Reshaping a minibinder against a bacterial ABC transporter related protein

The surface in play is a patch of helices and loops on a bacterial ABC transporter related protein, where aromatic side chains lie among lysines and arginines. An 82-residue minibinder covers it. All structures and outcomes here are model predictions, and real binding may differ.

Target sequence: MLEVNVTKKLGTTLINVSFEAPEKGITVLYGHSGAGKTSVINMLSGLLKPDKGRICLNGNVLFDSAKKINTPVHKRKAGYIFQDKRLFPFMSVRKNLLFGRKRGISPKVRLEDITALLGISDLLDRKPDFLSGGEGQRIAIGRALLAEPDFLLMDEPMSSLDQDRKNELIPYIRKIPEKFGIPVVLVTHAYEEAAALADHVVLLDGGRVTGNGKSKMILPRINYAAPLSPAQ

Starting binder: MEEELKKVLEKGTGKGKLTEKEEKELEKLMEKVADAYQKDDEKAQEKALKNLIKYLKKYPQARHLVIPNKDGEGIVAFIISP

Modelled complex:
């Protein structure tokens, strides 16, 4: 279980959030641009230090201001999947996938199992230049999983994809919590993505949680006929 | 060192392409940074970052190849924990 209770002042905006990410579920942070979603995910990864509070993963404290604990990014064991796929263009798909793998330790997660799971076995010897956006994101997910993370963070992982590529990617993301037994925190502003992916939803507006609970309880409260905007 | 890497990458990328040999050199430098952080070896981390920074100063056209996002604070995290 990932437990988050943090505050952070960014200019005139105060971020004050509290939520849990279950061990085998997808928790979606849902809100408009500027609601604090990326700041929250950056605080989970260690890229942004909270002003105060606590972050804890399965009893392991990642941040605690009262105890002066701030675990460095490289020791948090987070997999971070960015909106744009961030593959190294000068490396093959195989080399990209294996980049973060620990040396000298017998891996629990085999390359062949990941490539079969994500439907990318035929891509290994290619360079990234000619991949679809959906293929690129599946490879980025595979790279994160091959590093054997304790949790995944996804920042708008489908926002650059057309609907067909989103439909292809959604089932792969859905498999992750069950297959690997790790929490997934996913940021989106798109209602249809939250509806398709979320087991739990955290609504963010103005840096604050305005709703928190099971997807079935939270999502019906949102007017999905109107797109999110800063003015609303 | 991590702050110095961030500053070098914030200067932006230069023009031109790397040769195949120069790309392999960059790959090795990035792997050494990743290895040093996986081992939590502070001396190896400092040495690997210094070598990567020296390379990126010599080959500004390589800076876009190692940038995971436009937020300078995310760059080191991606290289050391992809």

A script chooses the swaps, all of them in the binder. Each round is compared with the current lead, initially the starting design.

1. Q: What do E31F, Q38K, L65Q and G72A do to the starting design? A: Predicted affinity is higher. In helix 2, E31 lay against target F99, whereas F31 also reaches M91, K95 and L98, plausibly a better match for this greasy patch. K38 keeps the hydrogen bond to the target's G100 backbone and adds contact with K102. Q65 retains target F90 but lets go of P89, and A72 has no steady partner. The swaps share the credit and form the current lead.

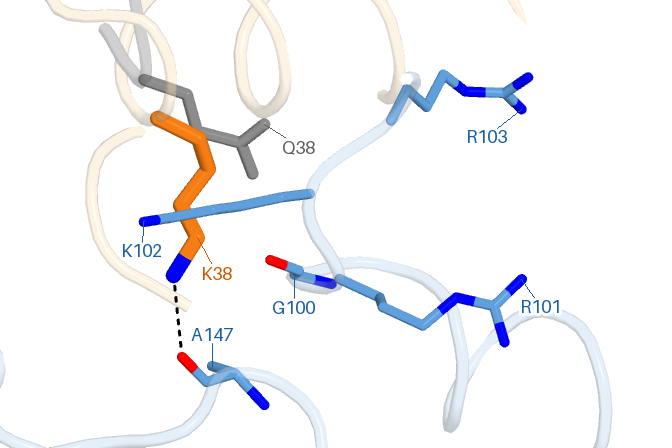
Q38K near target G100, R101, K102 and R103, with the old side chain gray, the new one orange and target residues blue. These views use one predicted model apiece and draw its polar contacts as dashes; some don't hold up in repeat predictions, and the text doesn't count them.

2. Q: How does the lead take L26Y with V66A? A: The variant is expected to be a much weaker binder. Y26 still meets target F90, while A66 loses valine's faint touch on F88. The pose shifts, and binder E27 and Q65 both leave target F90, perhaps because tyrosine crowds that ring. The lead stands.

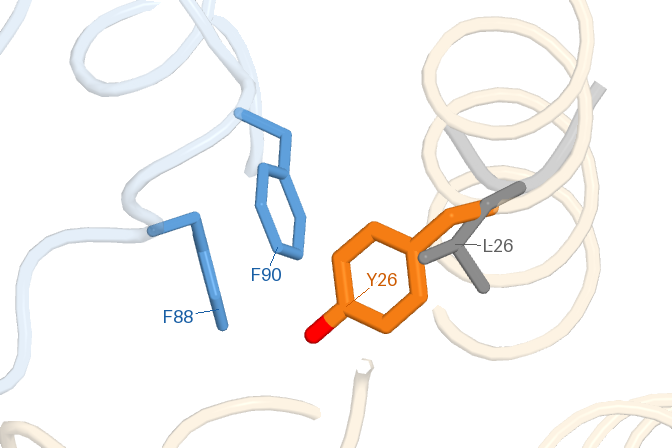
L26Y beside target F88 and F90.

3. Q: What happens with I75Y and I80H in helix 5? A: Predicted affinity is lower, so neither is kept. Y75 only grazes target R86 and F88. H80 adds target V73 to isoleucine's contact with H74, but binder S81 loses both, so the histidine may simply displace its neighbour.

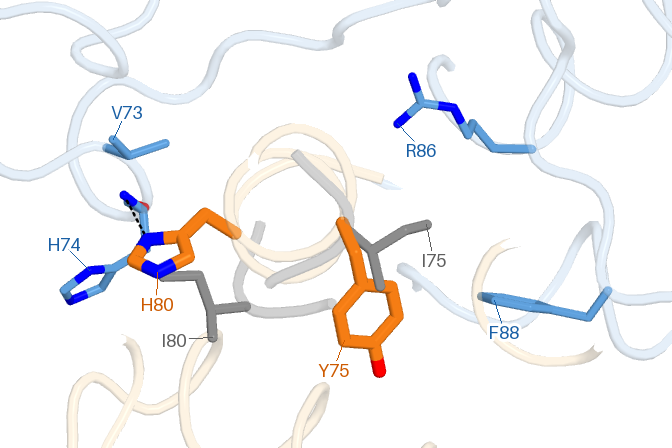
I80H and I75Y with target V73, H74, R86 and F88.

4. Q: What follows from D35I, Q65L, D71M and A77G? A: Predicted affinity is much lower, and the model cannot place the binder reliably. In the lead, D35 and D71 form salt bridges with target R103 and R86, Q65 rests on F90, and A77 on L47. Removing acids that face arginines is a plausible cause, though no swap is isolated. The lead is unchanged.

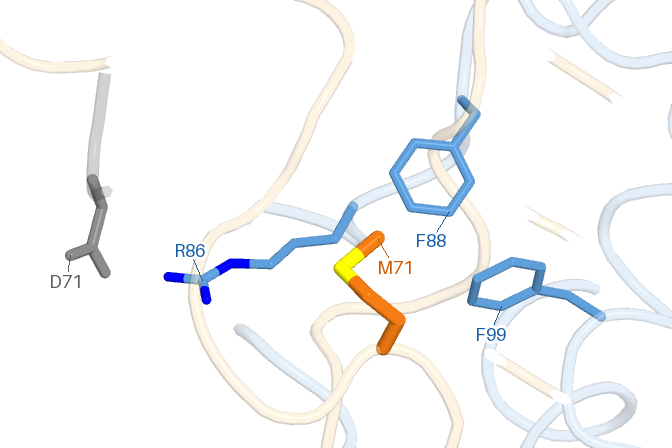
D71M near target R86, F88 and F99, with the variant laid onto the earlier design's pose.

5. Q: How do E23D, L26F, F31I and K39R fare, all in helix 2? A: A much weaker binder is expected, and the set is dropped. D23 and F26 still meet target F90, and R39 loses lysine's light touch on R103. The clearest change is that I31 keeps target F99 but gives up M91, K95 and L98, suggesting it cannot cover what the ring did.

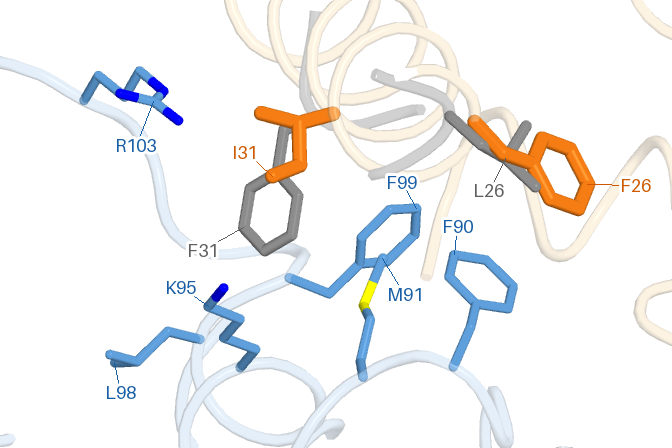
F31I and L26F with target F90, M91, K95, L98, F99 and R103.

6. Q: What about F31K and Q65H? A: The pair has lower predicted affinity and is set aside. K31 trades the ring's broad packing for hydrogen bonds to the target backbone at F99 and R101, while H65 stays on F90. Binder E23 gains a salt bridge with target K127, but the new polar contacts apparently do not repay the lost packing.

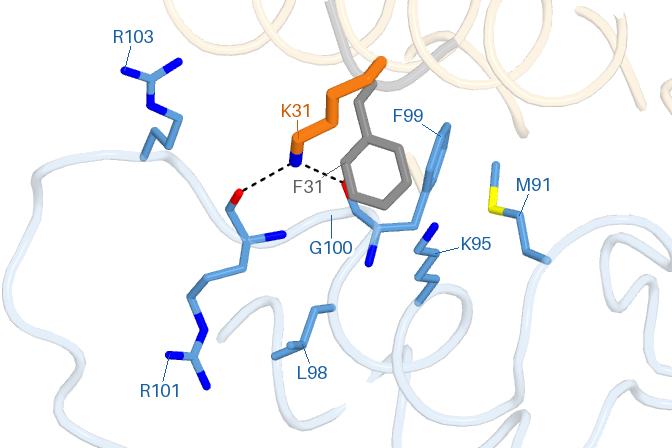
F31K among target M91, K95, L98, F99, G100, R101 and R103.

7. Q: Where do F31D and G74L take the design? A: It is expected to bind more weakly, so the lead holds. D31 merely brushes target F99 and R103, leaving the greasy patch largely uncovered. L74 reaches target L47 and F82, but glycine's backbone hydrogen bond to R86 disappears, as does binder D71's salt bridge to that arginine.

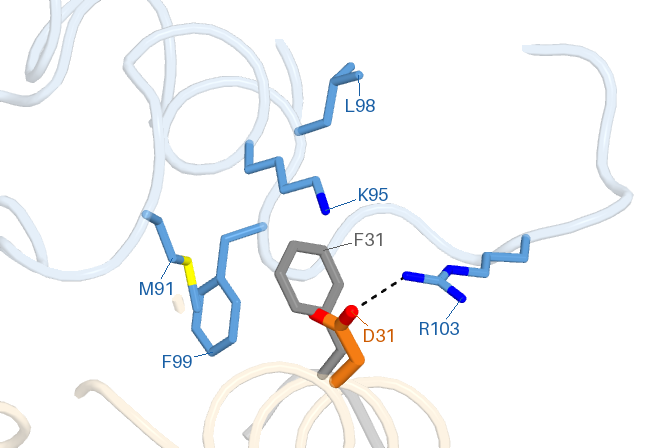
F31D with target M91, K95, L98, F99 and R103.

8. Q: What is the effect of Q45K and F78L? A: Predicted affinity is higher, and this becomes the current lead. In helix 3, Q45 hardly reached target H74, whereas the longer K45 hydrogen-bonds to it. In helix 5, L78 keeps target F88 and R143 while releasing F82 and F99, and binder G74 loses its bond to target R86. The new hydrogen bond or an easier fit for leucine could be responsible.

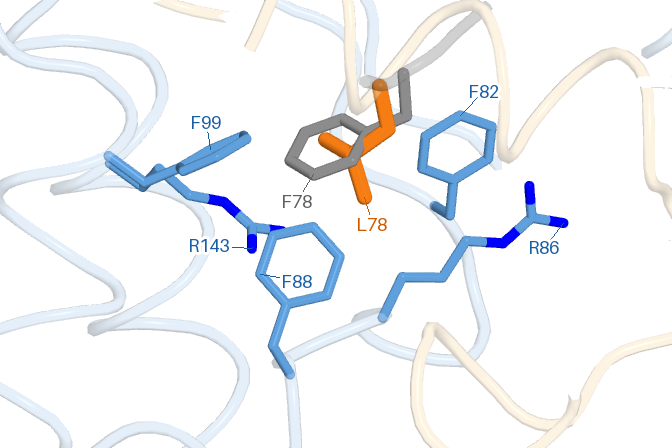
F78L among target F82, R86, F88, F99 and R143.

9. Q: How does the lead respond to F31K, K38E, K45I and I67A? A: The result is expected to be a weaker binder and is discarded. K31 again exchanges packing for backbone hydrogen bonds. E38 forms a salt bridge with target K102 but loses lysine's bonds to the F99 and R101 backbone. I45 gives up target H74, and position 67 has no steady contact either way. Several losses coincide, so none can take the blame alone.

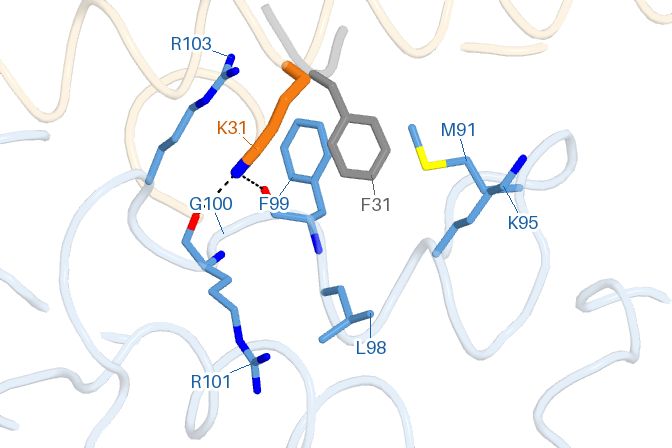
F31K with target M91, K95, L98, F99, G100, R101 and R103.

10. Q: What comes of M30L, F31Y, Y37F and D40W? A: Predicted affinity is lower, leaving the lead in place. L30 keeps methionine's partners, F37 stays on target H74, and Y31 retains most of the packing while hydrogen-bonding to the target's K95 and F99 backbone. W40 rests against target K75 but cannot form aspartate's salt bridge, one possible cost.

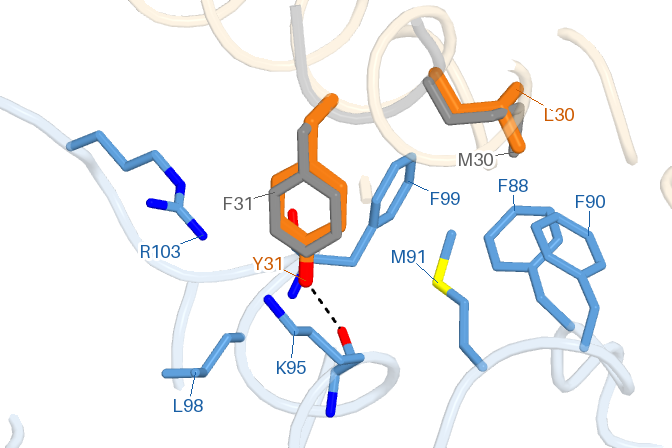
F31Y and M30L with target F88, F90, M91, K95, L98, F99 and R103.

11. Q: What do L26G and Q65E bring? A: A much weaker binder is expected, so both are dropped. L26 and Q65 both lay against target F90; G26 scarcely reaches it and E65 has no steady contact. Binder F31 also slips off target K95 and L98, and D35 loses its salt bridge. Glycine may loosen helix 2 as well as exposing F90.

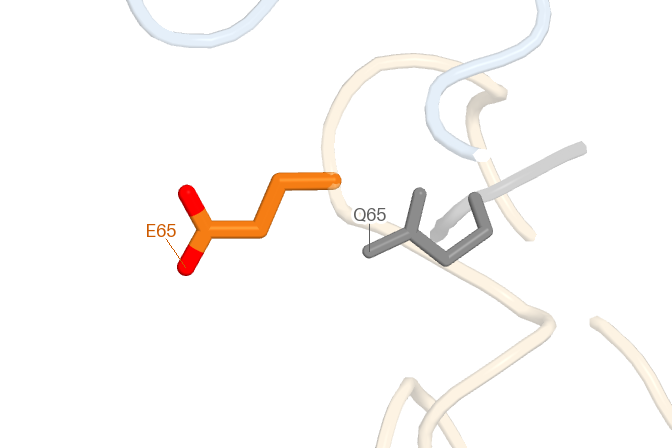
Q65E, with the old binder laid onto the new pose and no target residue close enough to be drawn.

12. Q: And L26F together with L78I? A: Predicted affinity is lower, and the lead stays. F26 meets target F90, as leucine did. I78 keeps target F88 but exchanges R143 for F82 and R86, while binder A77 loses target L47. Isoleucine branches nearer the backbone, which may seat helix 5 differently.

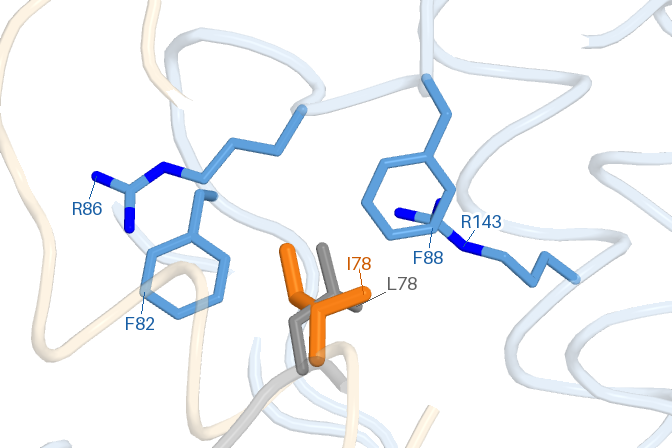
L78I among target F82, R86, F88 and R143.

13. Q: How do M30K and K38E play out? A: Predicted affinity is much lower, with no trustworthy placement of the binder, so the pair is rejected. M30 nestled among target F88, F90, M91 and F99, where a charge would probably be costly to bury. K38 bonded to the target's F99 and R101 backbone, and glutamate cannot donate such bonds, although it removes a like charge near R103.

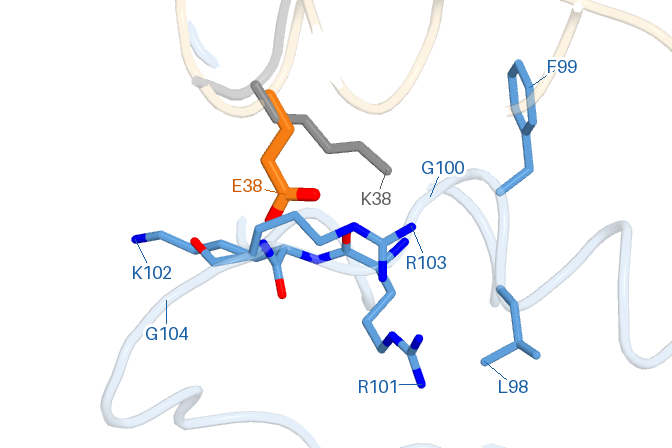
K38E near target L98 through G104, with the variant laid onto the earlier design's pose.

14. Q: What results from M30F, F31D, V66W and A77M? A: The variant is expected to bind much more weakly and is not kept. F30 retains methionine's partners, W66 spreads over target F88, P89 and F90, and M77 extends beyond L47 to V73, Y80 and F82. Yet D31 only skims target F99, and binder D35 loses its bridge to R103. Extra bulk elsewhere apparently cannot replace the ring, and may itself crowd the interface.

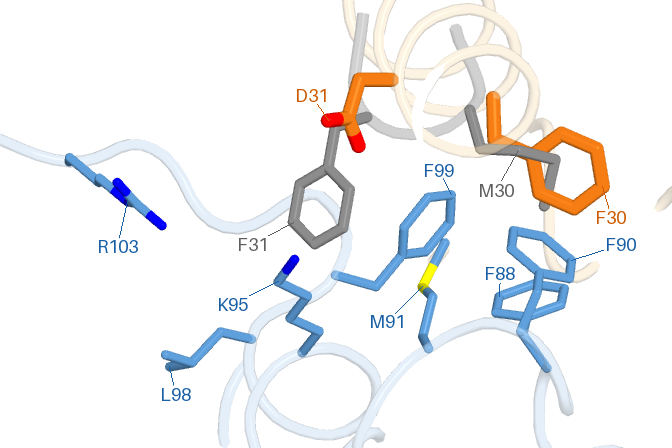
M30F and F31D with target F88, F90, M91, K95, L98, F99 and R103.

15. Q: How do E23Q, L26A, A34K and S81T compare with the lead? A: Their predicted affinity is much lower, so they go no further. Q23 stays on target F90 and K34 on F99, but A26 falls almost out of reach of F90, and T81 loosens serine's contact with V73 and H74. Binder K38 and P82 both lose target F99, hinting that the long K34 gets in their way.

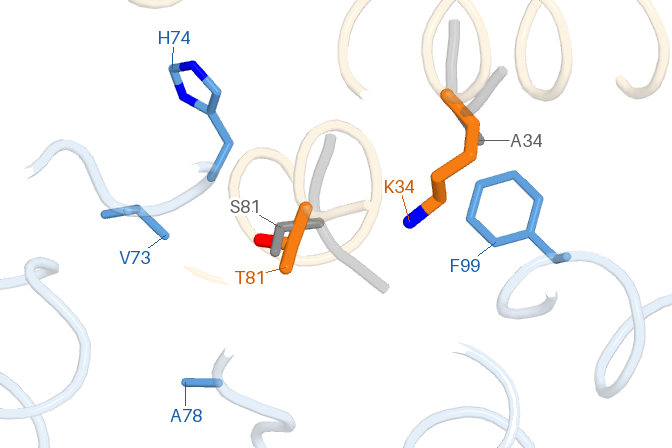
S81T and A34K with target V73, H74, A78 and F99.

16. Q: What do Y55F and I67A do? A: The design is expected to be a stronger binder and becomes the current lead. Neither position, in helix 3 and a loop respectively, contacts the target steadily before or after. Binder V66 now settles against target F90, suggesting an indirect adjustment, but the contacts do not otherwise explain the gain.

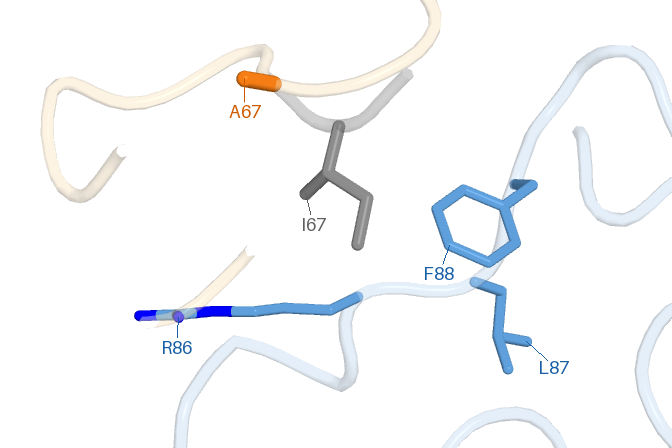
I67A near target R86, L87 and F88.

The round 16 design is the best overall, carrying E31F, Q38K, Q45K, Y55F, L65Q, I67A, G72A and F78L. Its predicted affinity is much higher than that of the starting design, and its interface is modelled with confidence.

Final binder: MEEELKKVLEKGTGKGKLTEKEEKELEKLMFKVADAYKKDDEKAKEKALKNLIKFLKKYPQARHQVAPNKDAEGIVALIISP

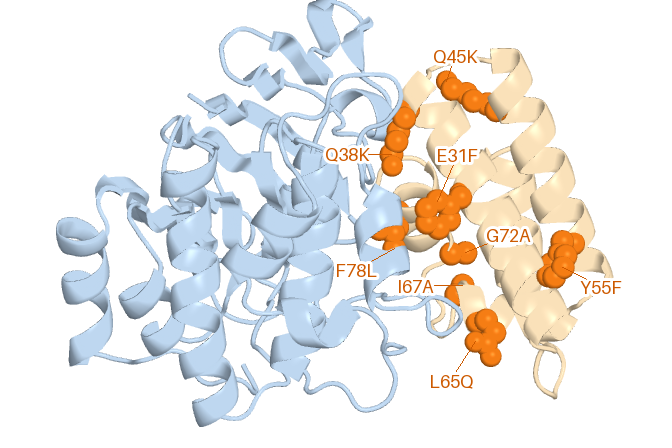
The whole final complex, with the target pale blue, the binder pale orange and side chains that differ from the start as orange spheres.

What does this target want? Swaps always came in groups, so single-position preferences are inferences. The predictions favor a hydrophobic face on binder helix 2 covering target F88, F90, M91, L98 and F99: leucine at 26, methionine at 30, phenylalanine at 31 and a small alanine at 34. Binder Q65 and V66 complete the cover of target F90, while binder L78 meets target F88 and R143.

Around that core, they favor acids facing the target's positive charges: binder E23, E27, D35, D40 and D71 pair with target K127, K95, R103, K75 and R86, respectively. Lysines serve where a hydrogen-bond donor fits, with binder K38 at the target's F99 to R101 backbone and binder K45 at target H74.

The predictions disfavor designs that bury a charge at binder position 30, replace the phenylalanine at 31, shrink or enlarge L26, or trade away the salt bridges. Touching more of the target does not by itself raise predicted affinity.